Biochemist: The target is a bacterial arylesterase.

Its sequence is: MKKIILILFLFTLQITNANSTANASTILFLGDSLTEGLGVNQEDAFPSLVETLIETELNTTVMVINGGVSGSTTSDGLARLKWYLKKKPSLMFLALGANDGLRGFDLKESQKNLEEVIEYAQEDNVTVLLAGMLIPPNYGLEYSEDFKKMYEDIAVKYKLKSMSFLLDGVAGEKSLNQKDGIHPNEEGHKVIAKKVFEFIKEYL

The starting minibinder is: MTDEEIAERLEKLVEKLKNSPIENPILAGIYESLVKKQGISIEDAIEDFKAWAEYYGKTPEEFFEYLEELF

Predicted structure:
Amino acid sequence: MKKIILILFLFTLQITNANSTANASTILFLGDSLTEGLGVNQEDAFPSLVETLIETELNTTVMVINGGVSGSTTSDGLARLKWYLKKKPSLMFLALGANDGLRGFDLKESQKNLEEVIEYAQEDNVTVLLAGMLIPPNYGLEYSEDFKKMYEDIAVKYKLKSMSFLLDGVAGEKSLNQKDGIHPNEEGHKVIAKKVFEFIKEYL
Amino acid sequence: MTDEEIAERLEKLVEKLKNSPIENPILAGIYESLVKKQGISIEDAIEDFKAWAEYYGKTPEEFFEYLEELF
């Protein structure tokens, strides 16, 4: 009788573990107005479109958390990450820093803030994918080059896979942006979602 | 476009920025850099313009045309 009870316990434990590893991943998108989908419906924002692409192209169920907040800078990242960690994401797509660059912030502080977010997430066993960004030379070419290098240096330091420019193929396209020329419309979000899906799919 | 052609078009763009209401954020950024920032050399302005064009995925000529649409 004791040996039969032990076998049943081990069998139940193996089944429970297999089911846990087969269940849907939770993906956190931590970002700004681009991630939030300012000016489009939430279902048309690229995080929602990526969820659909994963479900249709990979036949896999995922939970997507849209953690975008318009106007966010890197200084907002850690507090917001800590809030979303209660949902136990397995993967984070980190897209912060564009507002820092557009406001001419001290890039040493921006880098420190991003590194704190990455370290905290990795300590909690969250896989981090970095959305690199570029800025126009509003504060001069050297500042724009330093901004690009900040993402490159972070990616090397923390061994992250990174996108070089989240808005590649969208920036400057009138048909893909709203009237302000800087926020993507619904079609622009589709282009972004396709690129982000291709970037993240090997981690799913 | 040659650097000489870019310089000529930049001079016209700067004059238009000075005489226009600037509501578009792209134009506002260029206004801050090329008009409000004093002491920029023409050589630096040309290189900055090429970098703006590259950021928006355009040649310098295409970028001049794009900016005209934002006024």

Structural biologist: All structures and binding outcomes here are computed, not measured.

Biochemist: What does the binder substitution Y56V do?

Structural biologist: Predicted affinity decreases sharply. Y56, in helix 3, lies against target A171 and G172, and with valine the binder has no reliable placement. A short, branched side chain probably cannot span that gap. The starting design stays the baseline.

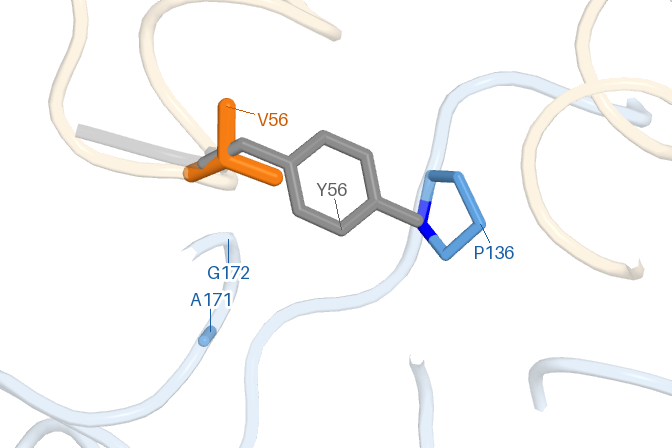
Y56V near target P136, A171 and G172, with the old side chain gray, the new one orange and target residues blue. Each close-up shows one of several predicted models, with close polar atoms joined by dashes; the text follows the consensus of the predictions, so the two can differ.

Biochemist: And Y66S, in helix 4?

Structural biologist: Again predicted affinity decreases steeply, so it is dropped. Y66 only grazes target G172 and G181, yet serine leaves the complex uncertain. Those light contacts hardly explain the loss; the ring may support the binder's own fold.

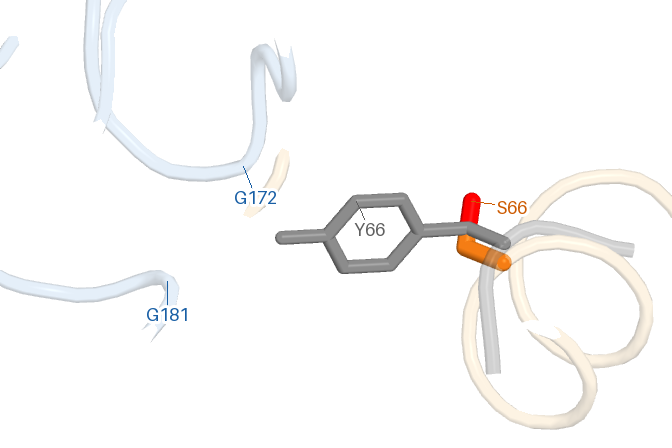
Y66S beside target G172 and G181.

Biochemist: What about P25R+Y55W+E69D?

Structural biologist: Predicted affinity decreases, and the baseline stands. There, P25 in helix 2 touches target D180 and I182, while E69 forms a salt bridge with target K174. Y55 nestles against target L134, I135, P136 and F165, hydrogen-bonding to the L134 backbone. The variant cannot be placed confidently, and no single substitution can be blamed.

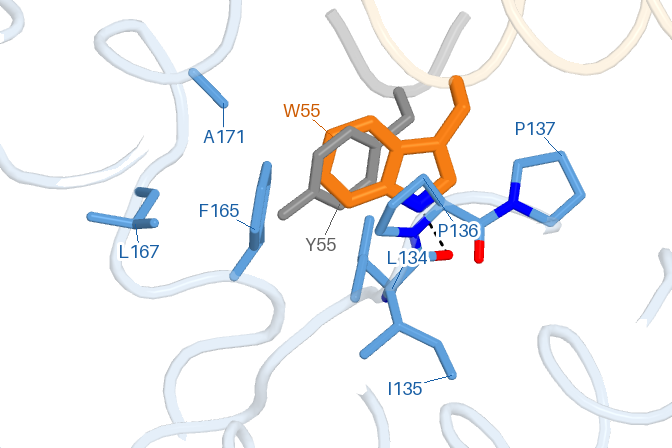
Y55W among target L134, I135, P136 and F165.

Biochemist: How does Y56S fare?

Structural biologist: It brings a large decrease in predicted affinity, so tyrosine stays. As with valine, no dependable arrangement emerges, suggesting that a small side chain, polar or not, cannot replace the ring against target A171 and G172.

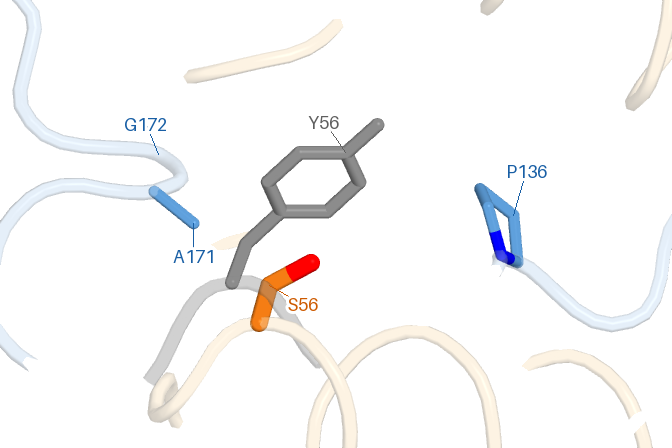
Y56S near target P136, A171 and G172.

Biochemist: And N24D+Y55F+Y56F?

Structural biologist: Predicted affinity decreases greatly, the binding geometry becomes uncertain, and the set is discarded. Loop residue N24 hydrogen-bonds to the backbone of target D180, whose charge might repel an aspartate. Both tyrosines also lose their hydroxyls, so the causes are entangled.

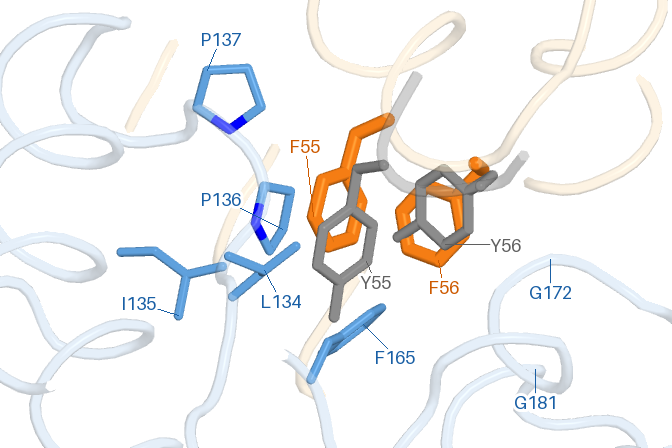
Y55F+Y56F with target L134, P136, F165 and G172.

Biochemist: What happens with L70F?

Structural biologist: Predicted affinity increases, making this the baseline. L70, in helix 4, has no lasting target contact, whereas phenylalanine rests on target G181. Glycine leaves its backbone accessible, which plausibly suits a flat ring. Binder E69 also gains packing against target K174.

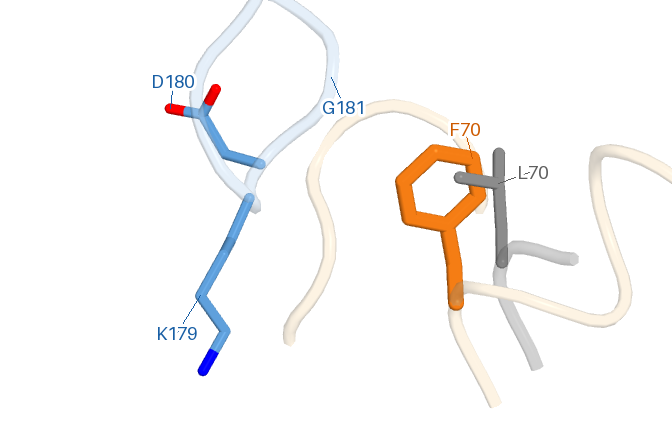
L70F beside target K179, D180 and G181.

Biochemist: And adding I30Y, in helix 2?

Structural biologist: That decreases predicted affinity, so I30 stays. Isoleucine brushes target N138, while tyrosine finds no steady partner. Binder K37 gains a hydrogen bond to the target's P137 backbone, but W52 trades its hydrogen bond with target N138 for packing, and E69 loses its packing on target K174. The bulkier ring may displace its neighbours.

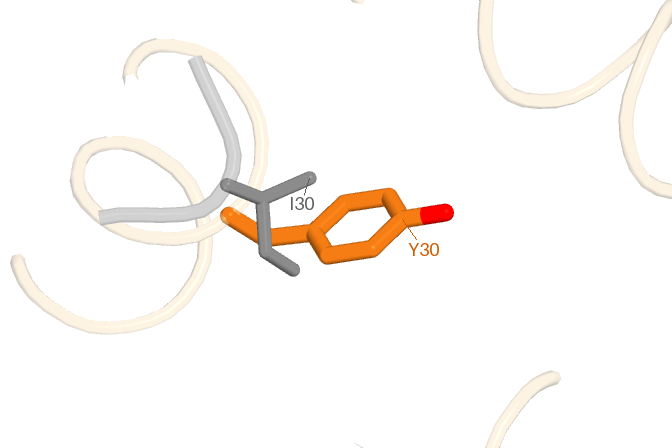
I30Y, with no target residue close enough to draw.

Biochemist: What comes of S33A+K37R+E69D?

Structural biologist: An increase in predicted affinity, and all three enter the baseline. A33, in helix 2, meets target N138 as serine does. Loop residue R37 skims target G140 as well as Y139, and D69 preserves the packing and salt bridge with target K174. Binder Y56 gains contact with target A171. These modest shifts don't reveal which substitution helps.

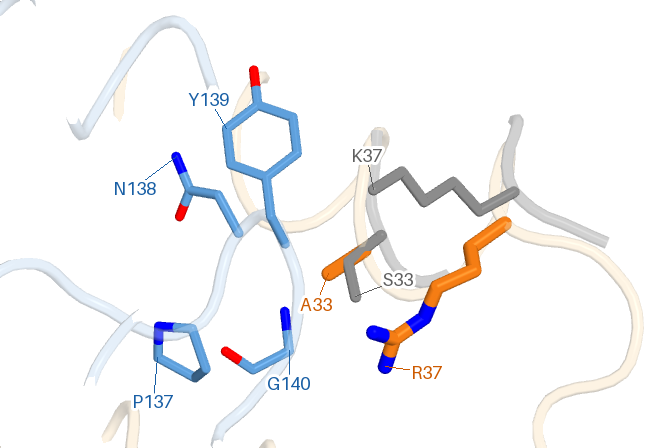
S33A+K37R near target P137, N138, Y139 and G140.

Biochemist: How about N24K+D48I+K58S?

Structural biologist: Predicted affinity decreases sharply, with no trustworthy placement, so none is kept. The step replaces two loop side chains that hydrogen-bond to target backbone, N24 at D180 and K58 at G172. Losing them may matter more than changing D48, in helix 3, which scarcely reaches target P137, G140 and L141.

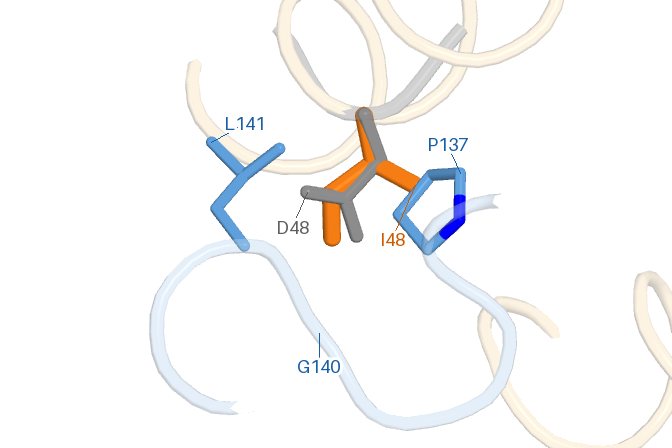
D48I near target P137, G140 and L141.

Biochemist: And W52L+Y66E+D69Y?

Structural biologist: The decrease in predicted affinity is large, and the baseline holds. In it, W52 in helix 3 covers target P136, P137 and N138, Y66 leans on target G172 and K174, and D69 pairs with that lysine. Removing two rings and a salt bridge together could explain why the variant's position is unresolved.

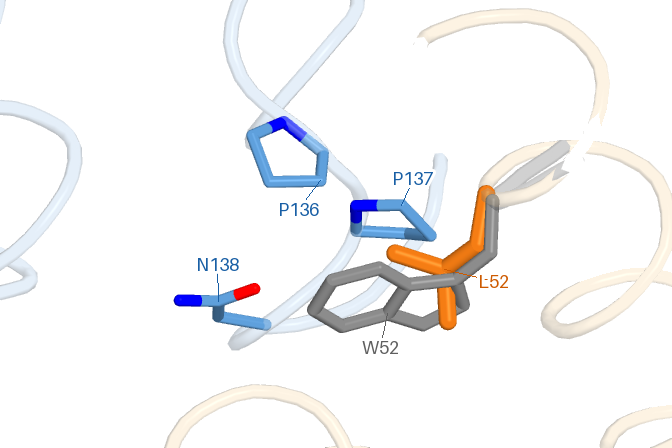
W52L, overlaid on the earlier design's pose, with target P136, P137 and N138.

Biochemist: What does W52F do alone?

Structural biologist: Predicted affinity increases, and F52 is carried forward. It covers the same three target residues, while binder A33 gains a backbone-to-backbone hydrogen bond with target N138 and Y56 loses contact with target A171. Aromatic faces suit prolines, and the smaller ring perhaps lets this loop settle closer.

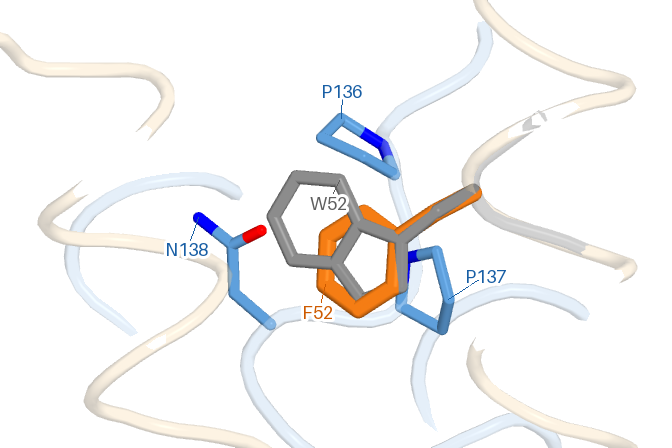
W52F against target P136, P137 and N138.

Biochemist: And A33E+Y55F+F70N?

Structural biologist: Here predicted affinity decreases heavily, no clear complex emerges, and the baseline is retained. Glutamate may crowd target N138, F55 cannot hydrogen-bond to target L134, and N70 removes the ring lying on target G181. This step cannot separate those effects.

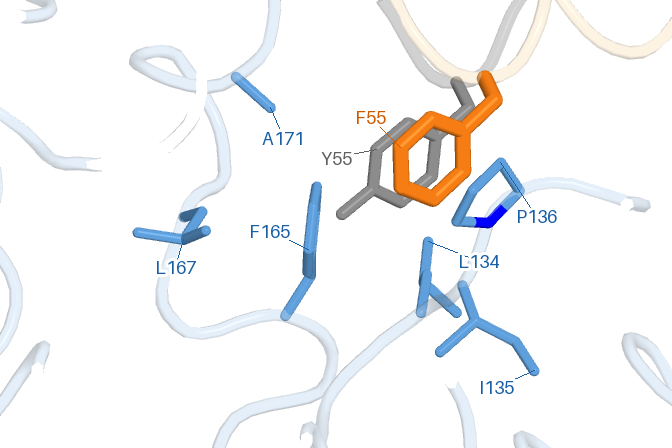
Y55F with target L134, I135, P136 and F165.

Biochemist: What about reversing a charge with E47K?

Structural biologist: Predicted affinity is essentially unchanged, so E47 remains. Neither side chain at this helix 3 position touches the target consistently, which probably explains the indifference.

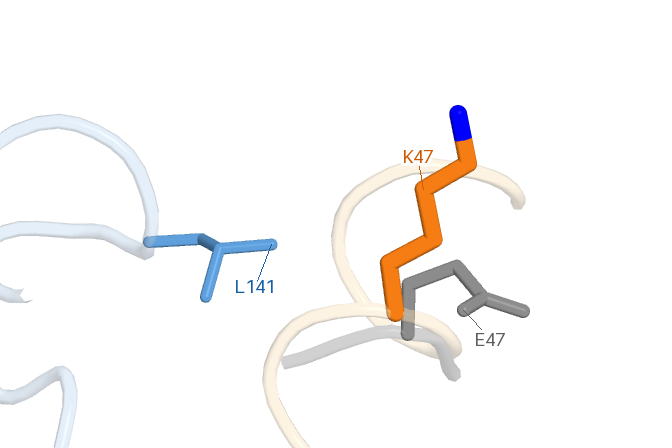
E47K near target L141.

Biochemist: And next door, D48L?

Structural biologist: It increases predicted affinity and joins the baseline. Where aspartate hardly touches target P137, G140 and L141, leucine packs against all three, and this nonpolar patch likely prefers hydrocarbon to charge. Binder E47 now meets target L141 and Y56 meets target P136, although A51 loses its packing on target P137.

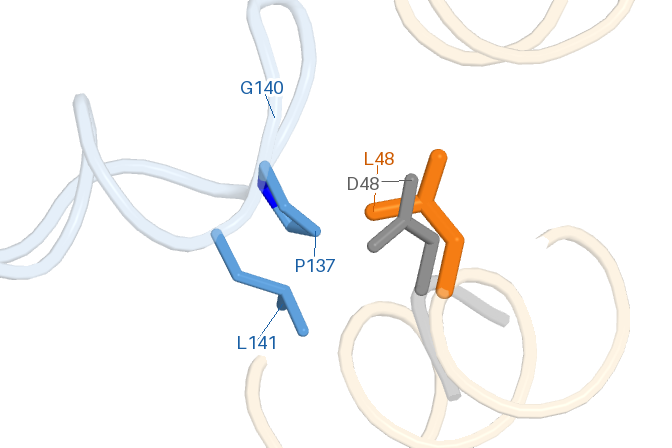
D48L beside target P137, G140 and L141.

Biochemist: What follows from L10I+A51G+Y55F?

Structural biologist: Predicted affinity stays about level, and the set is not adopted. Position 10, in helix 1, makes no steady target contact, and position 51 still only grazes target P137 and L141. F55 keeps tyrosine's packing without its hydrogen bond. The A33 bond to target N138 and the E47 contact with target L141 also disappear. The ring at 55 seems to matter more than the hydroxyl, though the accompanying substitutions could mask a cost.

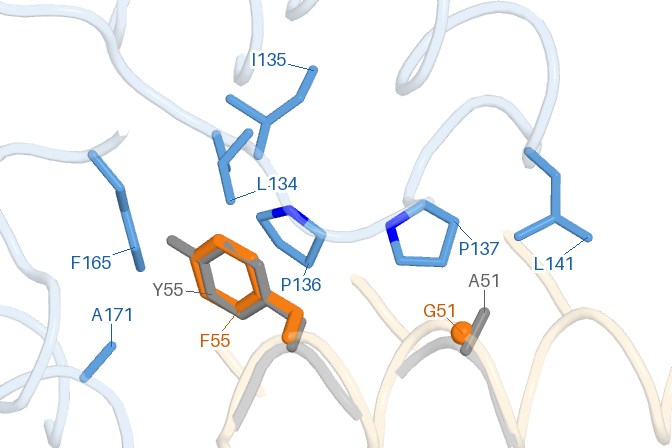
A51G+Y55F with target L134, P136, P137, L141 and F165.

Biochemist: And E68D?

Structural biologist: There is no appreciable change in predicted affinity, so E68 stays. Neither acid at this helix 4 position engages the target steadily.

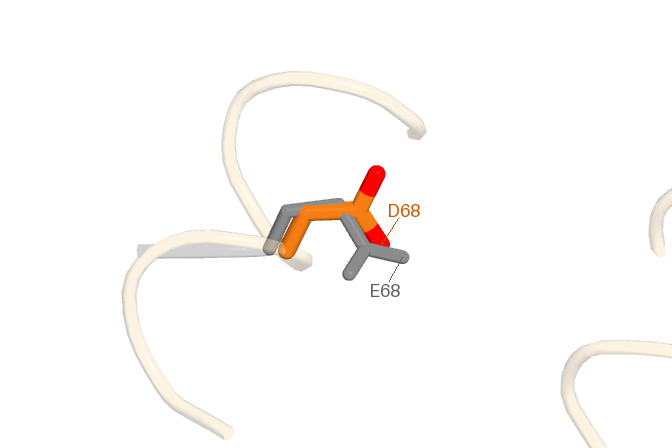
E68D, with no target residue near enough to show.

Biochemist: Which design comes out best overall?

Structural biologist: The one carrying S33A+K37R+D48L+W52F+E69D+L70F, with a confidently modelled interface and a large increase in predicted affinity over the start.

Its sequence is: MTDEEIAERLEKLVEKLKNSPIENPILAGIYEALVKRQGISIEDAIELFKAFAEYYGKTPEEFFEYLEDFF

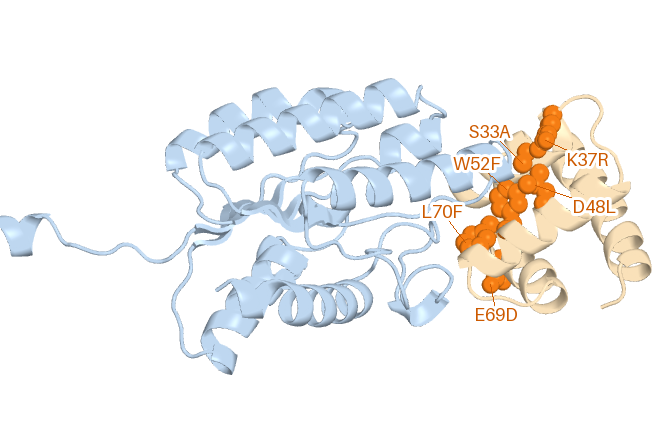
The final complex, with the target pale blue, the binder pale orange and side chains that differ from the start as orange spheres.

Biochemist: So what does this target want from a binder?

Structural biologist: The predictions favor nonpolar side chains laid against its loops: leucine at binder position 48 for target P137, G140 and L141, phenylalanine at 52 for target P136 through N138, and phenylalanine at 70 for target G181. Tyrosines at 56 and 66, both beside target G172, are favored too. Single substitutions support each of these.

Less direct evidence favors a tyrosine or phenylalanine ring at 55 against target L134 through P136 and F165, a small residue at 33 by target N138, and an acid at 69 for target K174. Binder N24 and K58 supply hydrogen bonds to the target backbone, while P25 and I26 cover target I182.

The predictions argue against small side chains at 56 or 66, tyrosine at 30, and stripping several rings or polar contacts at once.